# Sculpting an antibody Fv against COG2929

The target is COG2929, a protein from a hydrothermal vent metagenome, possibly represented here by a single domain.

Target sequence: MDFEWDENKNKENIKNRNLDFKDVIPVFFDKNAVSYEDDRFHYPDGQRIIIIGESNNRLLYVAYAEIAEGKIIRIISARKAVKQDIQRYQRGY

Starting Fv, with VH and VL each numbered sequentially: VH: EVQLQQSGAELVRPGASVKLSCKASGYTYNNIYMHWVKQTPVHGLEWIGAIRLSKGWTVYNQKFKGKATLTADISSTTAYMELRSLTSEDSAVYFCISDLYFPFEDYWGQGTTLTVSS VL: DIVMTQSPSSLAVSAGEKVTLSCKSSQSLSIKYTSINFLAWYQQKPGLSPTLLIYWASNRDSGVPDRFTGSGSGTDFTLTITSVQAEDLAVYYCKQSSDTDTFGGGTKLEIK

Predicted complex (target, then binder):
């Protein structure tokens, strides 16, 4: 399993949100993380998955896609969790 | 709680096919992988492959390509494994395993015994 | 394909003894940018389905007794059982999930 991303998207995420995708990766290994498929939009590269979890003592909301039949995790965007995300994380769903 | 219910024991003749099922319940996530594993005394646990329930994506162990076909019915949260051209080498206990890679969770079904006998 | 090699294939010990089970992979199981290794340990008691003991090389699953400890990184991993108990009679499997899934051959633990 490997992680990848578009470098221009990462540069935008760093500039606009002060979050480097490399520092987002620990979210995927938070045992208390919550994940769900996001059906709200249709994308050419497939359905987005949302994971809410901790990295460096911050709760983050991360959008990613599974590509290469699930062998590669493509990080699309990341932001700080907002109230609704925090509530999902605390409930576990 | 997450629960996996596998179909009952099968006794089949060589050359036939069989379709085993694994029904999942109790999940709050829709990003589930279902894995299938073969167990024999000689080879121990052998991973057959996996299917992404919501998308139908499959990945197979090369050893089992051509032998096993994985499918899923998303509406009932049920995975299927068809084994074709059965021989005595296919006699085994078969497990399904539901998995979330993130967060990591892994649950095993009770197993289905397949006996291939003339 | 990643090959998983377990040793020993079997062993017998007295209750209360410490055992160390080995699992080696043909390729590194480490995840880039992390200290995570995609290695799990399973316990299968006679007549039962396998159950998860350890995930990501060193994390105990919920309800697993403290006497079970997973360690190692890269290609070399161990499962240590301190003060083995009678109910630990089982076959222990390691499994990698870094590239597809591959099980080791198992280690059969017997209690004298």
């Amino acid at each position: 399993m490997d992680f990848e991303w578009d470098e221009n998207k990462n540069k935008e995420n760093i500039k606009n949100r002060n979050l480097d995708f490399k520092d987002v990766i620990p979210v995927f290994f938070d045992k208390n993380a919550v994940s769900y498929e996001d059906d709200r939009f249709h994308y050419p590269d497939g359905q987005r998955i949302i994971i809410i979890g901790e990295s460096n003592n911050r709760l983050l909301y991360v959008a990613y896609a599974e590509i290469a039949e699930g062998k590669i995790i493509r990080i699309i965007s990341a932001r700080k969790a907002v109230k609704q995300d925090i509530q999902r994380y605390q409930r576990g769903y | 709680e997450v629960q996996l219910q596998q179909s009952g024991a099968e006794l089949v003749r060589p050359g036939a096919s069989v379709k085993l099922s694994c029904k999942a319940s109790g999940y709050t996530y829709n990003n589930i992988y279902m894995h299938w594993v073969k167990q024999t005394p000689v080879h121990g646990l052998e991973w057959i492959g996996a299917i992404r329930l919501s998308k139908g994506w499959t990945v197979y162990n090369q050893k089992f390509k051509g032998k096993a076909t994985l499918t899923a019915d998303i509406s009932s949260t049920t995975a299927y494994m068809e084994l074709r051209s059965l021989t005595s080498e296919d006699s085994a206990v078969y497990f399904c395993i539901s998995d979330l890679y993130f967060p990591f969770e892994d649950y095993w079904g009770q197993g289905t015994t397949l006996t291939v006998s003339s | 394909d990643i090959v998983m090699t377990q040793s020993p294939s079997s062993l017998a010990v007295s209750a209360g003894e410490k055992v160390t089970l080995s699992c080696k992979s043909s390729q590194s199981l480490s995840i880039k940018y992390t200290s995570i290794n995609f290695l799990a340990w399973y316990q299968q008691k006679p007549g039962l389905s396998p159950t998860l003991l350890i995930y990501w090389a060193s994390n105990r699953d919920s309800g697993v007794p403290d006497r079970f400890t997973g360690s190692g990184s890269g290609t070399d991993f161990t499962l240590t059982i301190t003060s083995v108990q009678a109910e630990d009679l089982a076959v222990y499997y390691c499994k990698q999930s870094s590239d597809t899934d591959t099980f080791g051959g198992g280690t059969k633990l017997e209690i004298k």

Nothing here is measured in the lab: every structure and every effect on binding is a computer prediction.

## 1. VH P103S and VL I31S/T34S/F38Y

This candidate is built from the starting design, our first baseline, and is predicted to be a much weaker binder. In the baseline, VL Ile31, Thr34 and Phe38 all lean on target Phe29, while VH Pro103 rests on target Ala33. The candidate has no reliable pose to inspect. Making the group around Phe29 more polar may be costly, but no single substitution can be blamed.

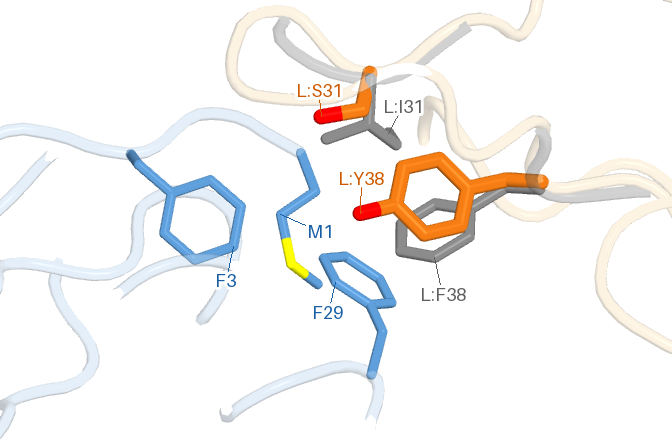
VL F38Y and I31S laid onto the earlier pose, with old side chains gray, new ones orange, and target Met1, Phe3 and Phe29 blue. Throughout, dashed lines are the polar contacts of just the one model drawn; a bond that most other predictions lack is treated as absent in the text.

## 2. VH K55R/D99Q/Y101V and VL I31L

This form is predicted to perform better than the baseline. VH Arg55 packs against target Gln47, which lysine only grazed, and VL Leu31 preserves the hydrophobic contact with target Phe3 and Phe29. VH Val101 gives up tyrosine's contact with target Met1, and VH Gln99 stays off the target. The longer reach of arginine may help, though the credit is shared. All four carry forward.

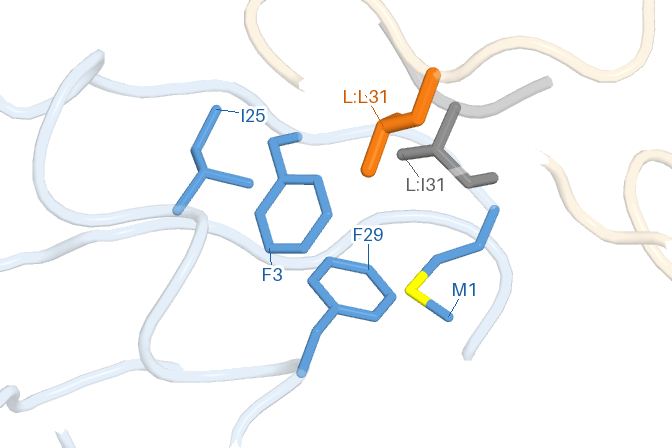
VL I31L beside target Met1, Phe3, Ile25 and Phe29.

## 3. VH P103S and VL D101Y

These substitutions are predicted to make the Fv a better binder. Neither new residue holds a steady contact, and proline's packing, by now on target Lys31, disappears. Elsewhere, VH Arg55 gains a salt bridge to target Glu37, which may outweigh contacts lost along CDR-H3. Both are kept, so P103S can be tolerated, unlike the full set in candidate 1.

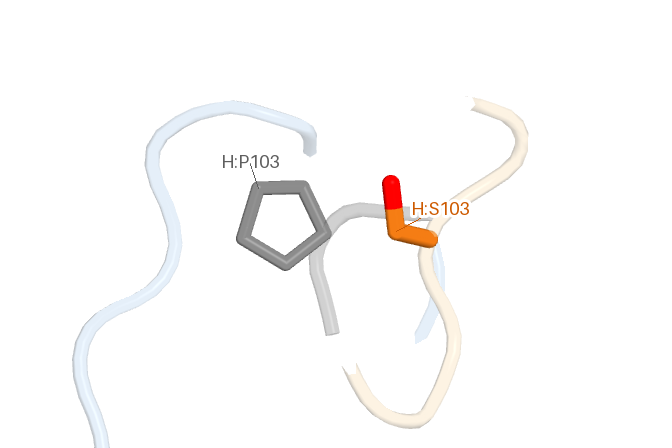
VH P103S, with the old binder laid onto the new pose and no target residue close enough to draw.

## 4. VH S54N/F104P

Built from the updated baseline, this candidate is the stronger binder in the prediction. VH Pro104 packs against target Lys31, which phenylalanine only brushed. That lysine also gains a salt bridge from VH Glu105 and a hydrogen bond from VL Tyr55. Proline's rigid ring may shape CDR-H3 to suit it, although VH Asn54, which makes no steady contact, could contribute. Both join the baseline.

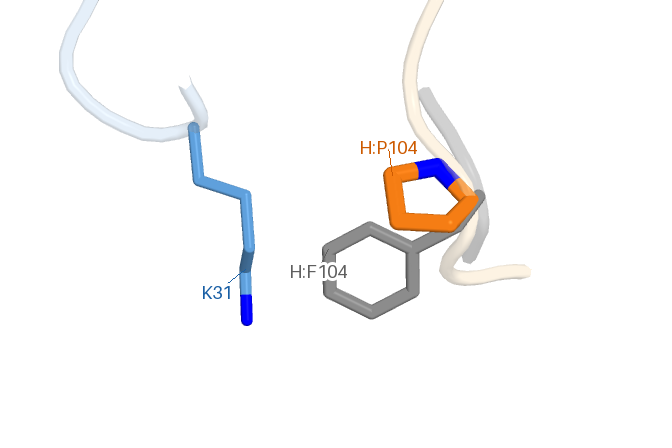
VH F104P next to target Lys31.

## 5. VH R52G/F102K and VL Y33K/Y55Q

This form is expected to perform far worse than the baseline, and no dependable pose emerges. The original residues all have jobs. VH Arg52 pairs with target Glu66, and VH Phe102 nestles among target Met1, Phe28, Phe29, Tyr64 and Ile73. VL Tyr33 lies against target Trp5, Lys22 and Ile25, while VL Tyr55 holds target Lys31. Charged lysines are probably poor replacements for rings on such hydrophobic surfaces.

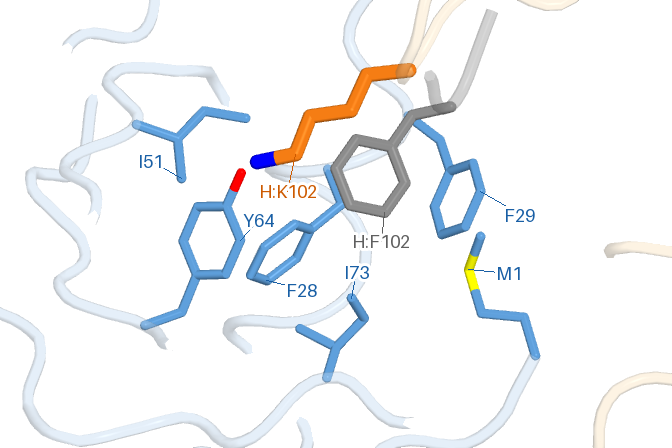
VH F102K laid onto the earlier pose, among target Met1, Phe28, Phe29, Ile51, Tyr64 and Ile73.

## 6. VH P104W and VL Y55V

The pair is predicted to leave the Fv a much poorer binder. Both positions let go of target Lys31, and the salt bridge from VH Glu105 goes too. VH Trp104 instead reaches target Met1 and Phe29, which VH Phe102 loses. The bulky ring seems to compete for an occupied surface, while valine cannot supply tyrosine's hydrogen bond.

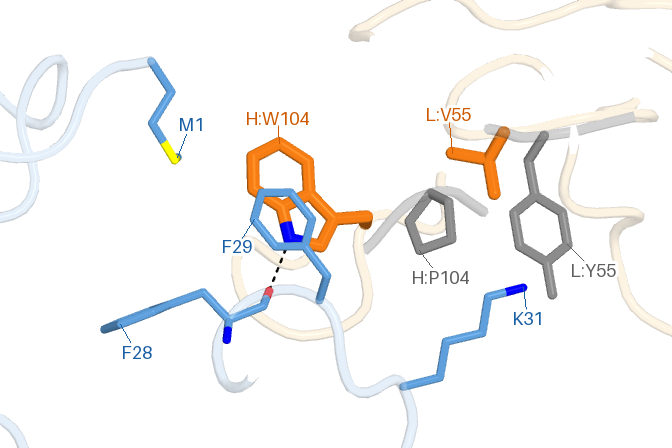
VH P104W and VL Y55V with target Met1, Phe28, Phe29 and Lys31.

## 7. VH R52N/F102Y and VL T34W/I36M

This candidate is modelled as a far weaker binder than the baseline. Neutral VH Asn52 loses the salt bridge to target Glu66, VL Met36 comes away from target Phe29, and the pose shifts. VH Tyr102 hydrogen-bonds to Glu66 and VL Trp34 adds packing on Phe29, but these gains apparently fail to compensate.

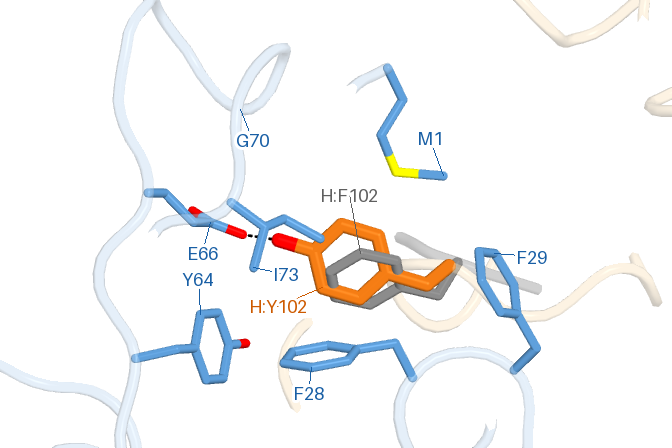
VH F102Y amid target Met1, Phe28, Phe29, Tyr64, Glu66, Gly70 and Ile73.

## 8. VH F102I and VL Y55W/W56M

Predicted binding falls far below the baseline. VH Ile102 keeps most of phenylalanine's neighbors but misses target Phe29, which VL Met56 still touches. VL Trp55 loses tyrosine's hold on target Lys31. Staying hydrophobic seems insufficient here, and ring shape or the tyrosine hydroxyl may matter.

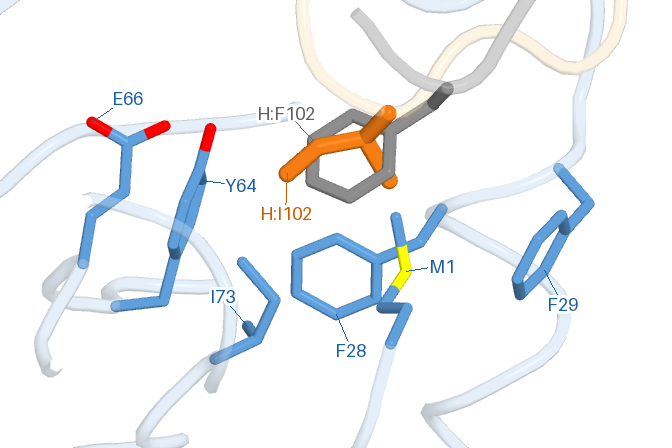
VH F102I with target Met1, Phe28, Phe29, Tyr64, Glu66 and Ile73.

## 9. VH Y29T/E105N and VL L31R

These substitutions are predicted to leave a poorer binder. VL Arg31 trades leucine's packing on target Phe3 and Phe29 for contact with target Met1. VH Asn105 lacks the charge for a salt bridge to target Lys31, and VH Thr29 drops a hydrogen bond to the backbone of target Gly92. Any of these losses could contribute.

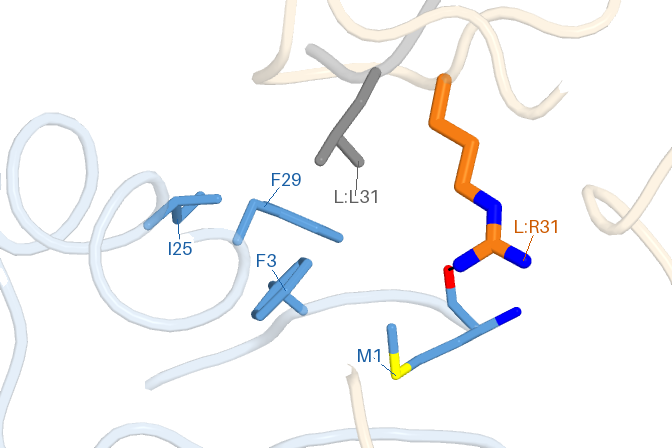
VL L31R near target Met1, Phe3, Ile25 and Phe29.

## 10. VH R52Y and VL F38L

Compared with the baseline, this candidate is a much weaker binder in the prediction. VH Tyr52 hydrogen-bonds to target Glu37 instead of pairing with Glu66, and VL Leu38 moves from target Phe29 to Met1. The pose shifts, and VH Trp57 leaves target Glu66, Glu69 and Gly70. As in candidate 7, this suggests that VH Arg52 helps set the Fv's orientation.

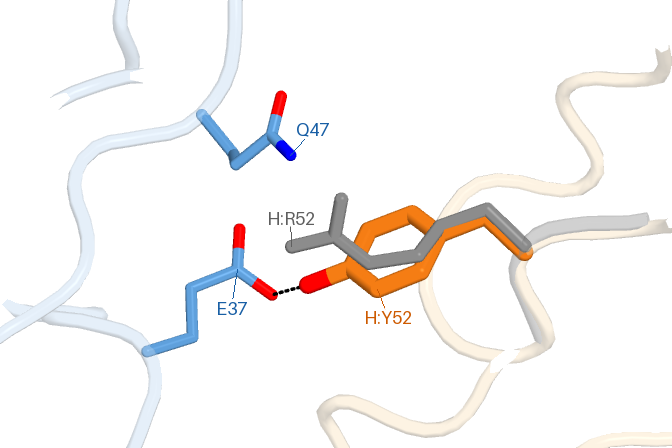
VH R52Y with target Glu37 and Gln47, the old binder laid onto the new pose.

## 11. VL S30L/S98K

This form is predicted to perform about on a par with the baseline. VL position 30 makes no steady contact with either side chain. VL position 98 hydrogen-bonds to target Met1 backbone to backbone, which lysine can do just as serine does. The baseline stays.

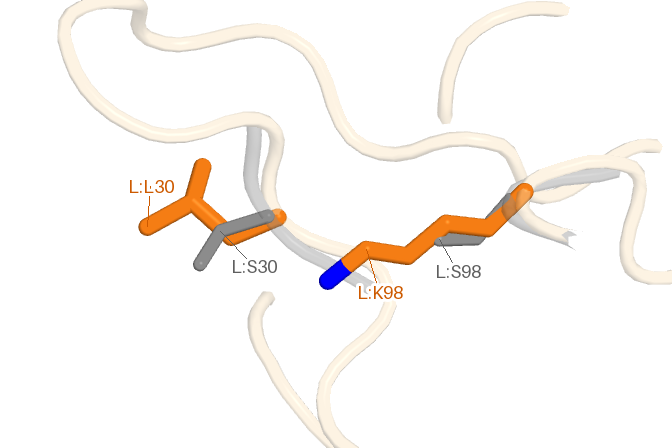
VL S98K and S30L, with no target residue near enough to show.

## 12. VH P104L and VL Y33F

The pair is expected to make the Fv a far poorer binder. VL Phe33 retains tyrosine's packing on target Trp5, Lys22 and Ile25, but VH Leu104 loses touch with target Lys31. As in candidate 6, proline's hold on the loop's shape may be missed, although the lost tyrosine hydroxyl cannot be ruled out.

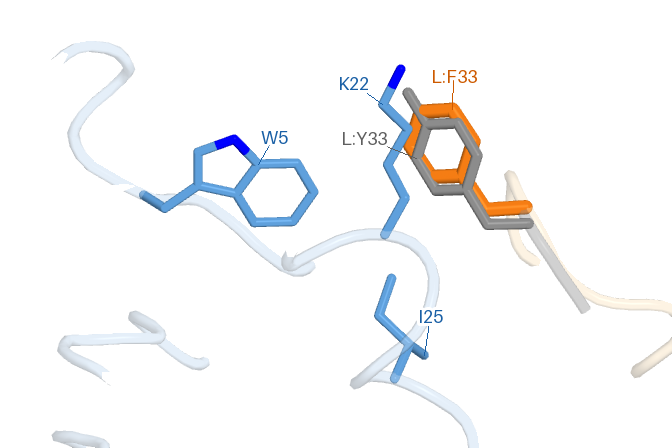
VL Y33F against target Trp5, Lys22 and Ile25.

## 13. VH M34F and VL D61Y/T100G

This candidate is computed to be a stronger binder than the baseline. None of these positions steadily touches the target before or after, so the contacts do not explain the gain. All three carry forward.

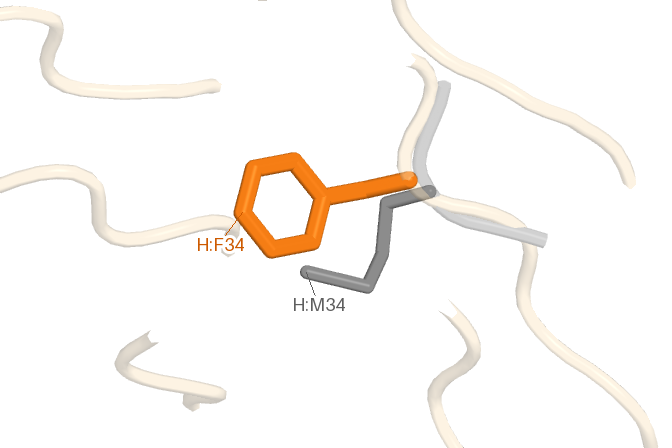
VH M34F, with no target residue within drawing range.

## 14. VH R52N/R55Q/W57K/T58V

This form performs far worse than the baseline in the prediction. By now both VH Arg52 and Arg55 form salt bridges to target Glu66, and their neutral replacements lose them. VH Lys57 only grazes Glu66, where tryptophan covered it along with target Glu69 and Gly70. VH Val58 loses a faint touch on Glu69. A lone lysine apparently cannot replace this mix of charge and broad packing.

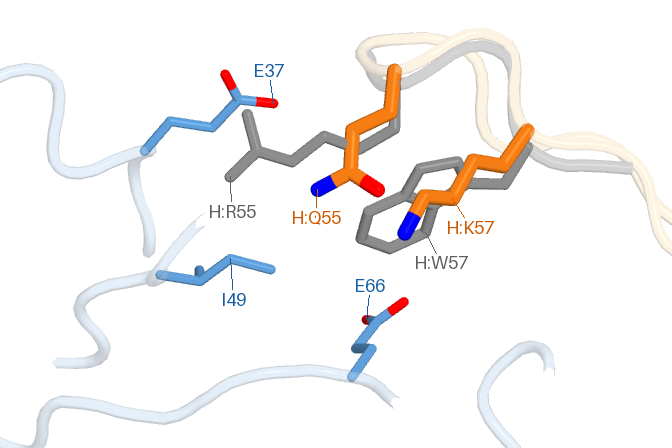
VH W57K and R55Q with target Glu37, Ile49 and Glu66, the old binder laid onto the new pose.

## 15. VH Y29S/N30T and VL S30L

These substitutions leave predicted binding essentially unchanged, and the baseline stays. Neither position 30 holds a steady contact, before or after. VH Ser29 loses the hydrogen bond to target Gly92, so that bond looks dispensable, and the other substitutions in candidate 9 become likelier causes of its decline.

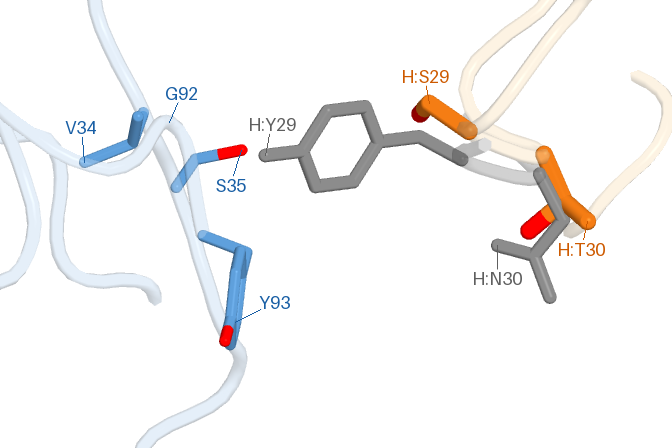
VH Y29S and N30T near target Val34, Ser35, Gly92 and Tyr93.

## 16. VH R55G and VL L31A

This candidate is predicted to bind much more weakly than the baseline. VH Gly55 has no side chain to pair with target Glu66, and VL Ala31 falls short of target Phe3 and Phe29. The pose shifts, and VH Glu105 parts from target Lys31. Trimming two separate footholds probably loosens the whole fit.

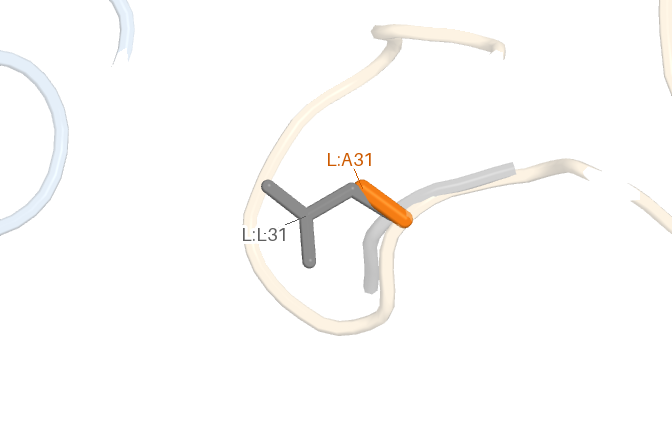
VL L31A, with the old binder laid onto the new pose and no target residue close enough to draw.

## What this target wants

The best design is candidate 13, with a confidently modelled interface and far better predicted binding than the start. It carries VH M34F/S54N/K55R/D99Q/Y101V/P103S/F104P and VL I31L/D61Y/T100G/D101Y.

Final sequence: VH: EVQLQQSGAELVRPGASVKLSCKASGYTYNNIYFHWVKQTPVHGLEWIGAIRLNRGWTVYNQKFKGKATLTADISSTTAYMELRSLTSEDSAVYFCISQLVFSPEDYWGQGTTLTVSS VL: DIVMTQSPSSLAVSAGEKVTLSCKSSQSLSLKYTSINFLAWYQQKPGLSPTLLIYWASNRYSGVPDRFTGSGSGTDFTLTITSVQAEDLAVYYCKQSSDGYTFGGGTKLEIK

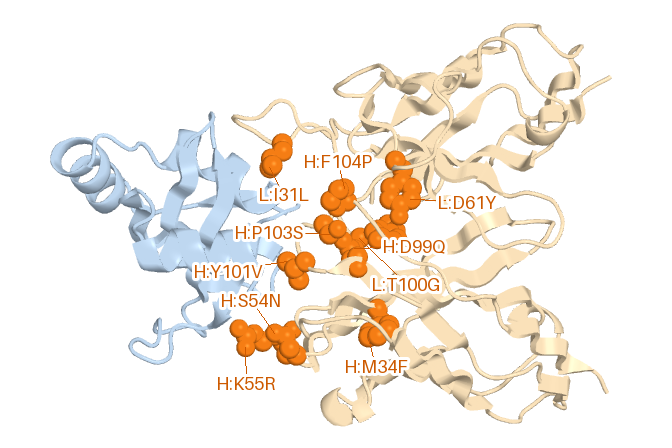
The whole final complex, with the target pale blue, the binder pale orange, and side chains that differ from the start as orange spheres.

Because substitutions came in groups, each position's role is an inference. The predictions favor hydrophobic cover around target Phe29: a phenylalanine at VH 102, a sizeable aliphatic residue such as leucine at VL 31, and VL Ile36, Phe38 and Trp56 alongside. VL Tyr33 extends that cover to target Trp5, Lys22 and Ile25.

They also favor matched charges. Target Glu66 is best served by arginines at VH 52 and 55, backed by the broad ring of VH Trp57. Target Lys31 suits an acidic VH Glu105 and the hydroxyl of VL Tyr55, with proline at VH 104.

The changes to avoid, by these predictions, are charged or tiny side chains on the hydrophobic patch, neutralized salt bridges, and bulky replacements for VH Pro104. There appears to be more freedom at VH 29 and 30 and at VL 30 and 98.